A tyrosine on one of the target's helices sits near the middle of this binding site, with arginines and glutamates around it. The target is a transcriptional repressor from Actinomycetota, possibly just one domain of it, and the binder is a 75-residue minibinder. All structures here are computed, and each effect comes from comparing predicted interfaces rather than from measurement.

Target sequence: MVTRAYAVAVNLEVELRTHGYRVTTARRVVWNILSATGEHLTAPTITSRVHAVDPSINSASVYRALTLFAELGLVRESRYDDASTWEPFHDDAAIHLVCSECGQVMHHDTELVPRLRRAIQVTTDFAPDEIDVRVSGRCDHCPAESST

Starting binder: GLSMEQKKEKGKEKAVEAQKEDPDNPGKVSVSDFEIIDEKVEDGQLVFRIRSNNKKDKYYGRSFWVPLDKKDLEQ

Predicted starting complex, target first:
């Protein structure tokens, strides 16, 4: 298994301009929050964090930015319970390592995910569109541990 | 408090405000340009799915979620 941190930032201005859109304050702030955190965030949580940065940003503009980013393939919406979570789009080569103590989500690139896809395709009649591998555990140097 | 019709009208007003700030579609818009096509409650917040029906709008036929904040629901 190969371990690396995924730290490559998408150039939002280039991506938006390529599709005929301009960077706005709302789009920049929403993108910065999503790309910096590693967490899967709901739209209300994103809105709260946007308002901590710039309280003048219309909450409807946050939702519009998320919709636009999803249409452009820059973010992924996942549905859980009665809410959607949002994250920057990642190719299927990454495993999500979720700390059950502090909630941090780390990305782990590995050739095992493409191999899993091929194994499923070879041994079954199923054609996977997406593979989402989440591993729950405890991160090293967990910030929540120091509270004990 | 507000009726559902009043809440929907507030959602359309909020869509107008958000679109006025959008440099990709600087044209004039009004509440009558928008139609509510869906609704949900997300984390206790009412959110409408609003579609643009103005043929001159860059976003014609597209839709976006629009949340109602606490202050949007106050009299």
């Amino acid at each position: 298994m190969v371990t690396r941190a995924y730290a490559v930032a998408v150039n939002l201005e280039v991506e938006l301009r390529t599709h005929g859109y301009r960077v706005t304050t709302a789009r920049r702030v929403v993108w910065n929050i999503l790309s910096a955190t590693g967490e899967h965030l709901t739209a209300p949580t994103i809105t709260s964090r946007v308002h901590a940065v710039d309280p003048s940003i219309n909450s409807a503009s946050v939702y519009r930015a998320l919709t636009l980013f999803a249409e452009l393939g820059l973010v992924r919406e996942s549905r859980y319970d009665d809410a959607s979570t949002w994250e920057p789009f990642h190719d299927d080569a990454a495993i999500h390592l979720v700390c059950s103590e502090c909630g941090q989500v780390m990305h782990h690139d590995t050739e095992l995910v493409p191999r899993l896809r091929r194994a499923i395709q070879v041994t079954t009649d199923f054609a996977p569109d997406e593979i989402d591998v989440r591993v729950s555990g405890r991160c090293d140097h967990c910030p929540a541990e120091s509270s004990t | 408090g507000l009726s559902m019709e009043q809440k929907k009208e507030k959602g359309k007003e909020k869509a107008v405000e958000a679109q006025k700030e959008d440099p990709d579609n600087p044209g004039k818009v009004s509440v009558s340009d928008f139609e509510i096509i869906d609704e949900k409650v997300e984390d206790g917040q009412l959110v409408f799915r609003i579609r643009s029906n103005n043929k001159k709008d860059k976003y014609y036929g597209r839709s976006f979620w629009v949340p109602l904040d606490k202050k949007d629901l106050e009299q």

That tyrosine is Y63. In the starting model, the binder's third strand lies along its helix, while a loop after the binder's first helix reaches the target's Y21, R22 and R27.

In the first trial, R62F makes predicted binding much weaker. The binder's R62, on the third strand, hydrogen-bonds to the target's Y21 and forms a salt bridge with its E71. Phenylalanine can do neither, and the variant has no reliable bound model.

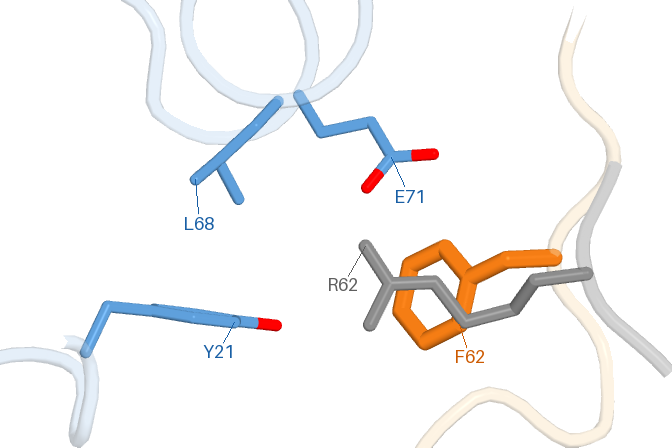
R62F overlaid on the earlier pose near the target's Y21, L68 and E71, with the old side chain gray, the new one orange and target residues blue. The close-ups each come from a single predicted structure, whose polar contacts are dashed; the text follows the consensus of the predictions, so the two can differ.

Should E42D be adopted, the target is predicted to be held far more tightly. On the binder's first strand, glutamate rests against the target's P44 and A83 and hydrogen-bonds to the backbone of S84. Aspartate, one carbon shorter, keeps that bond and adds one to the target's Y63. Next door, the binder's D43 gains hydrogen bonds to the target's T42 and the backbone of D82. The shorter acid probably lets this whole segment settle better. E42D is carried forward.

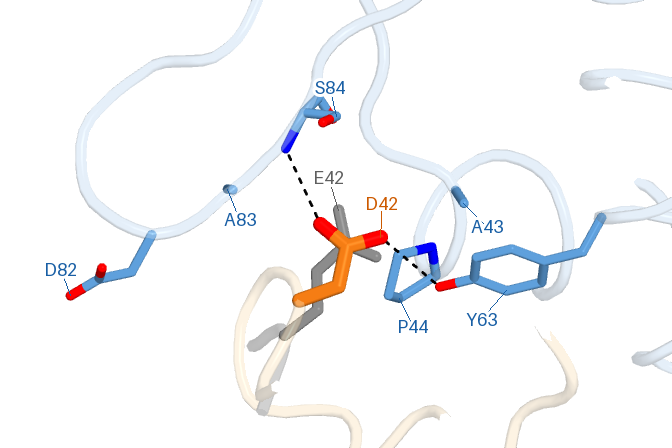
E42D beside the target's P44, Y63, A83 and S84.

Judged against the best design so far, now carrying D42, Y59N greatly diminishes predicted binding. This binder loop tyrosine lies against the target's Y21 and R64. Asparagine offers much less flat surface, which may be why no dependable pose emerges.

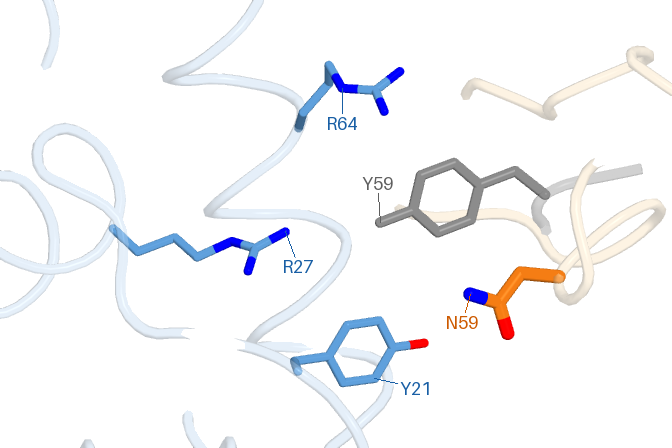
Y59N overlaid on the earlier pose near the target's Y21, R27 and R64.

The expectation for P67E is that it weakens binding severely. The binder's proline, on the third strand, nestles against the target's S59, A60 and Y63. Glutamate brings a charge to this largely nonpolar contact, and the binder's placement becomes uncertain.

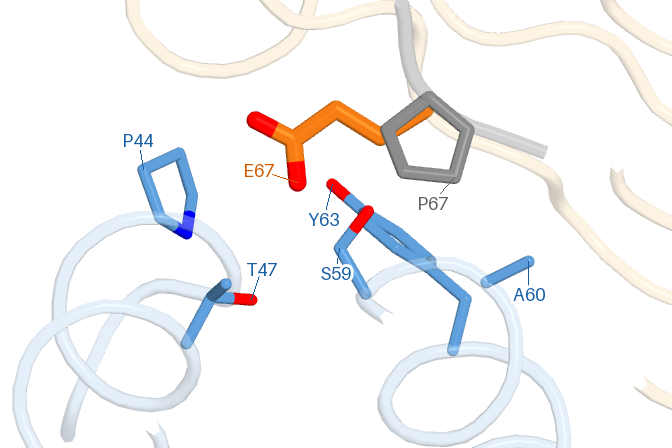
P67E with the target's S59, A60 and Y63.

In the computation, K14S is predicted to weaken binding sharply. From the binder's first helix, lysine hydrogen-bonds to the target's S59. Serine is probably too short to span that gap, though without a trustworthy pose the cause stays open.

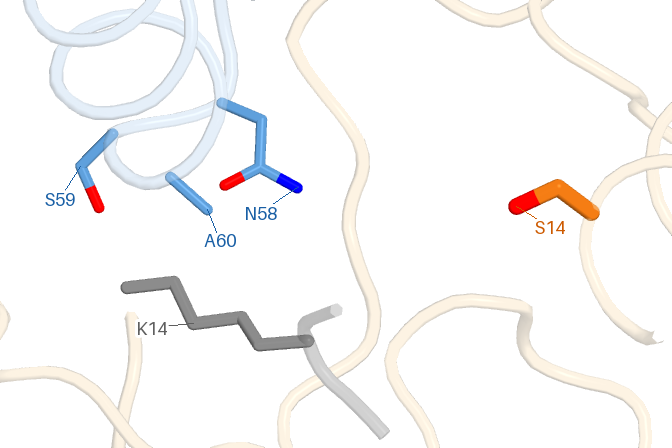
K14S overlaid on the earlier pose near the target's N58, S59 and A60.

P23D makes modelled binding much weaker. The binder's loop proline sits against the target's R22 and T24, whereas aspartate only grazes R22, despite their opposite charges. Elsewhere, the binder's Q45 leaves the target's P44, and the binder's K58 loses its hydrogen bond to the backbone of the target's G20.

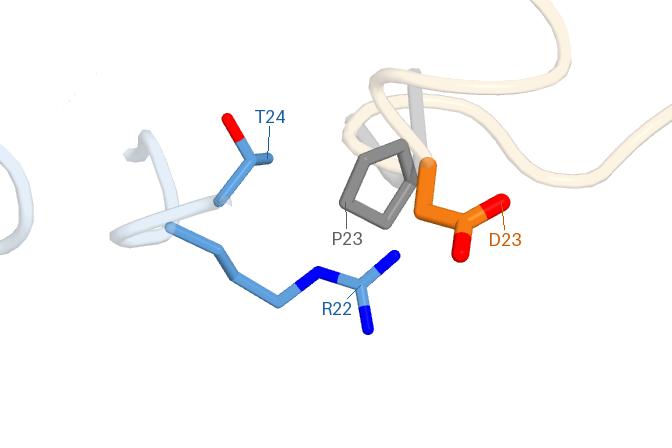
P23D beside the target's R22 and T24.

With P67M, the target is expected to be held far more weakly, and no convincing complex is found. Methionine is nonpolar, so the charge of glutamate cannot be the whole explanation at this position. Both replacements suggest that proline's compact ring, or its restraint on the backbone, suits the surface beside the target's Y63.

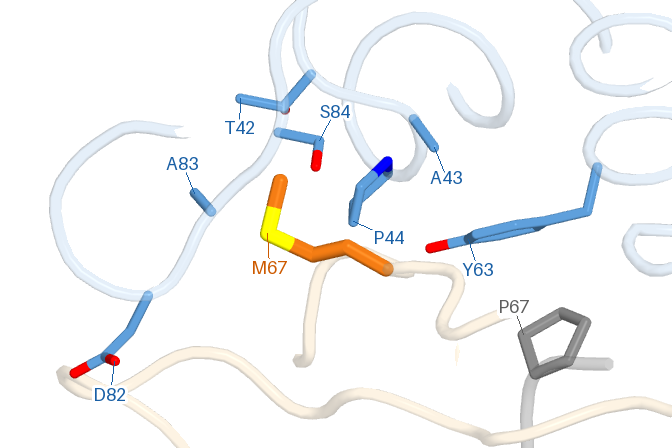
P67M overlaid on the earlier pose, with target residues including P44, Y63 and S84.

Compared with the best design so far, S52L diminishes predicted binding. Neither side chain at this position on the binder's second strand touches the target consistently. The binder's V66 gains contact with the target's A60, while its F64 loses the target's T67, so the effect is presumably indirect.

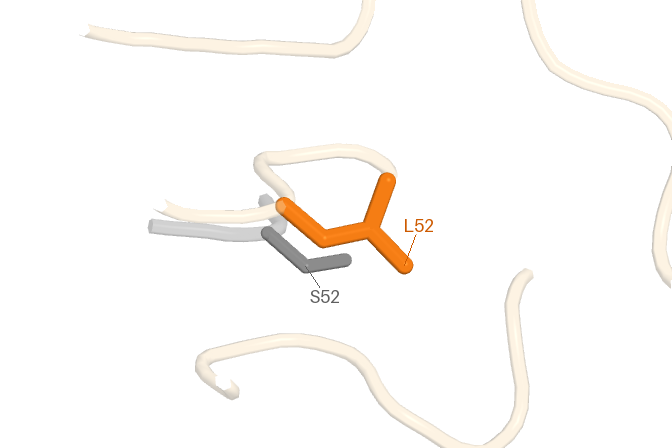
S52L, with no target residue close enough to draw.

R62Y is expected to weaken binding. Tyrosine keeps no lasting contact with the target, so the arginine's links to the target's Y21 and E71 are gone. Both aromatic replacements fall short, which suggests that this spot calls for a long, positively charged hydrogen-bond donor.

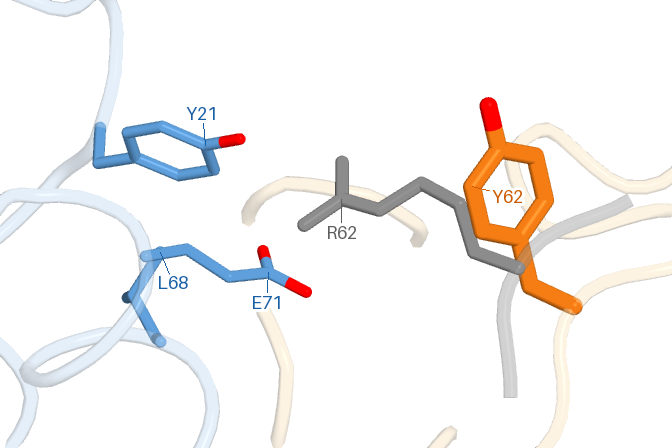
R62Y beside the target's Y21, L68 and E71.

The calculation predicts that E17Y weakens binding greatly. This glutamate on the binder's first helix only brushes the target's N58, yet with tyrosine there is no credible pose. So light a contact does not explain the loss.

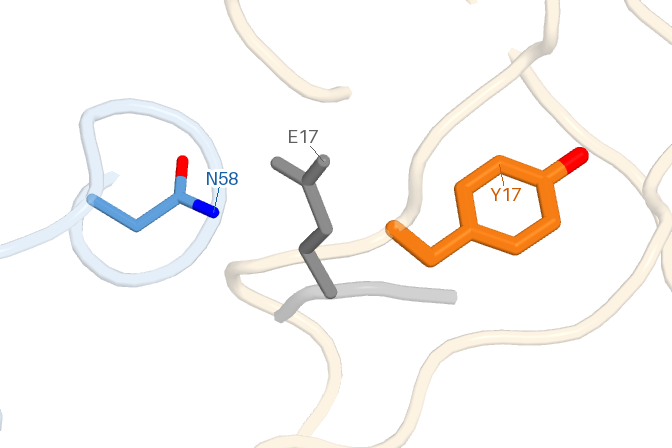
E17Y overlaid on the earlier pose near the target's N58.

D22T makes predicted binding far weaker. The binder's loop aspartate forms salt bridges with two target arginines, R27 and R64. Neutral threonine cannot balance their charge, a likely reason that the model no longer places the binder reliably.

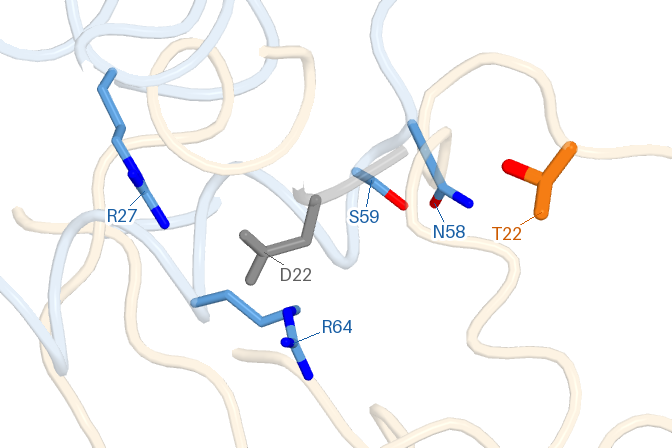
D22T overlaid on the earlier pose near the target's R27 and R64.

Should P23I be adopted, the modelled hold on the target loosens. Isoleucine makes a backbone hydrogen bond to the target's R22, and the binder's K14 and Q19 gain contacts with the target's A60 and R64, respectively. But the binder's D24 loses its links to the target's Y21, R22 and R27. Together with P23D, this suggests that proline both fits the surface and shapes the loop.

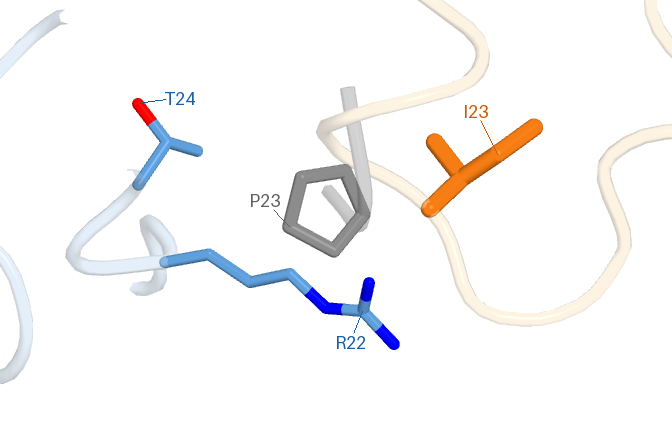
P23I beside the target's R22 and T24.

Set against the best design so far, Q19E greatly reduces predicted binding. This glutamine on the binder's first helix just reaches the target's R64. An acid might seem a natural partner for that arginine, yet the variant has no dependable pose, and the contacts do not show why.

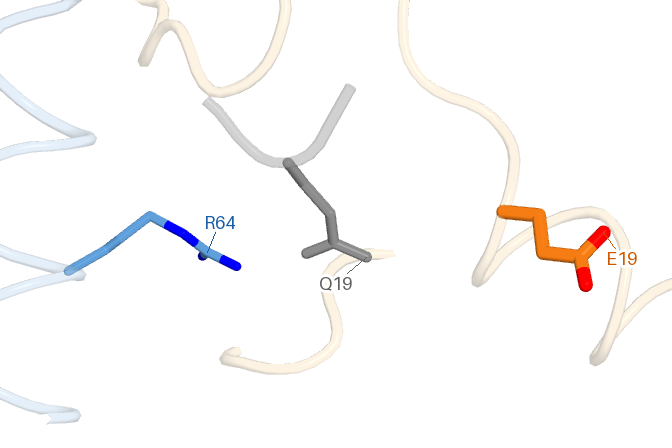
Q19E overlaid on the earlier pose near the target's R64.

The expectation for D43E is that it strengthens binding. In this binder loop, glutamate keeps the aspartate's contacts with the target: a hydrogen bond to T42, packing against T42 and P44, and a backbone hydrogen bond with D82. The differences lie elsewhere. The binder's D38 gains a salt bridge to the target's R79, which the backbone of the binder's E39 also engages. The binder's A18 moves from the target's A60 to R64, while the binder's K14 and E21 lose hydrogen bonds to the target's S59 and S61. The longer side chain may allow a small shift that favors the first strand. D43E is carried forward alongside E42D.

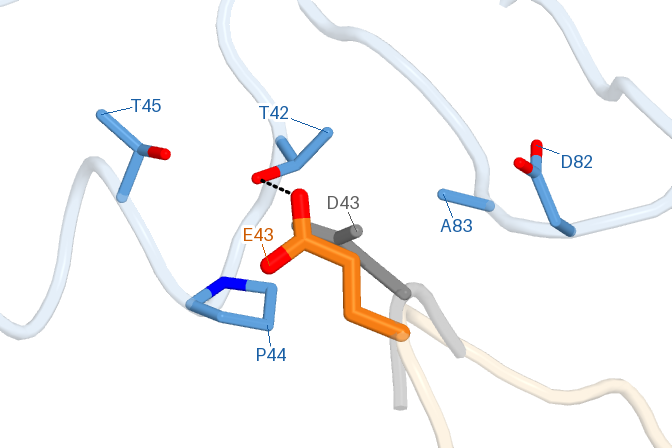
D43E beside the target's T42, P44 and D82.

In the computation, A18V is predicted to weaken binding sharply relative to this new best. The alanine on the binder's first helix now lies against the target's R64. Branched valine may crowd that contact and is less comfortable in a helix. Its pose is unresolved.

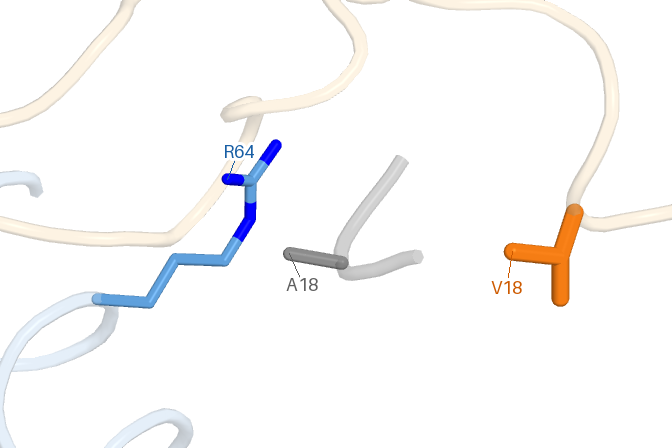
A18V overlaid on the earlier pose near the target's R64.

G11A makes predicted binding much weaker. Neither residue touches the target consistently, yet the contact changes that came with D43E reverse: the binder's first helix returns to the target's S59, A60 and S61, and both new links to the target's R79 vanish. The added methyl group may alter how this helix sits within the binder.

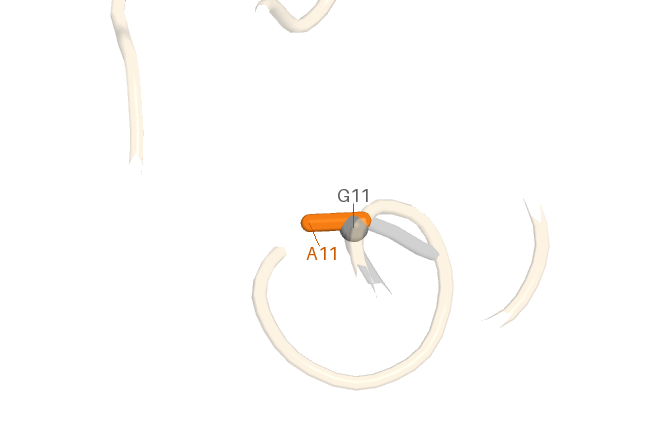
G11A with the old binder overlaid on the new pose and no target residue close enough to draw.

With V41T, the target is expected to be held far more weakly, with no reliable bound model. This valine on the binder's first strand only skims the target's D82 and A83, so its contacts explain little. Swapping a methyl for a hydroxyl might disturb the binder's own packing.

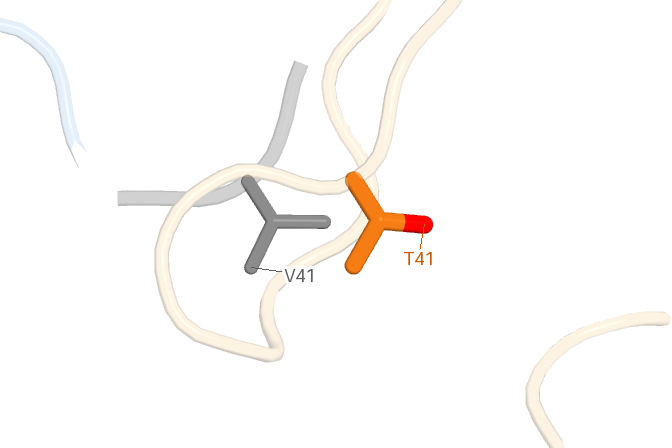
V41T overlaid on the earlier pose, with no target residue close enough to draw.

Judged against the best design so far, K40Q greatly diminishes predicted binding. The lysine, also on the binder's first strand, forms a salt bridge with the target's E77 and a hydrogen bond to S84. Glutamine turns to the target's R79 instead, and the binder's D38 and E39 lose that arginine. The binder's P23 gains contact with the target's R22, but its A18 loses the target's R64.

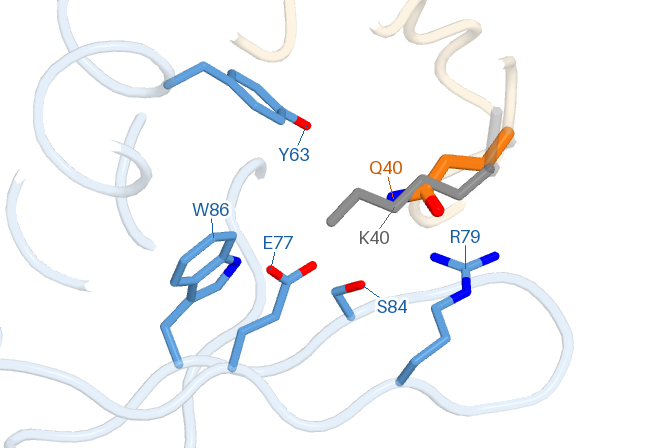
K40Q beside the target's E77, R79 and S84.

K40M is expected to weaken binding severely, and it yields no convincing pose. Methionine has much of lysine's reach but lacks its charged tip. Since both neutral replacements fare poorly, the salt bridge to the target's E77 probably matters.

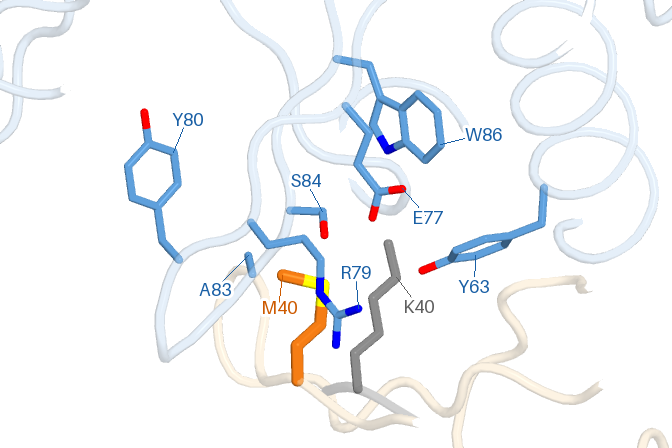
K40M overlaid on the earlier pose near the target's E77, R79 and S84.

The best design overall is E42D+D43E, with a confidently modelled interface and predicted binding far stronger than at the start.

Final binder: GLSMEQKKEKGKEKAVEAQKEDPDNPGKVSVSDFEIIDEKVDEGQLVFRIRSNNKKDKYYGRSFWVPLDKKDLEQ

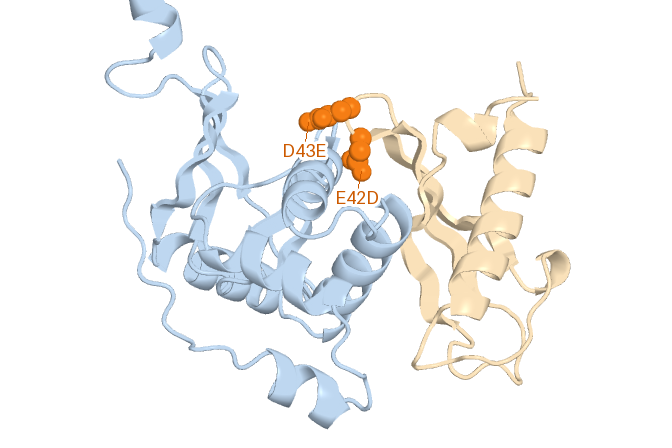
The final complex, with the target pale blue, the binder pale orange and the changed side chains as orange spheres.

The predictions favor a binder that covers the target's central helix with nonpolar side chains and pairs up the charges around it. On the binder, V47, W65 and the compact P67 pack against the target's Y63, while F64 covers the target's R64 and T67. A short acid at binder position 42 hydrogen-bonds to the target's Y63 and S84, and a longer one at 43 sits against the target's T42 and P44.

Around this center, the models place the binder's acids D22, D24 and D38 opposite the target's R64, R27 and R79, respectively. They favor lysine at binder position 40 for the target's E77, and arginine at 62 for the target's Y21 and E71. They also prefer the binder's P23, K14 and Y59, and its small G11 and A18, to the replacements tried.

The predictions argue against neutralizing the salt bridges, replacing either interface proline, or adding an acid simply because an arginine is nearby. Even binder positions with little or no target contact, such as 11, 17, 41 and 52, call for care, since changes there also lower predicted binding.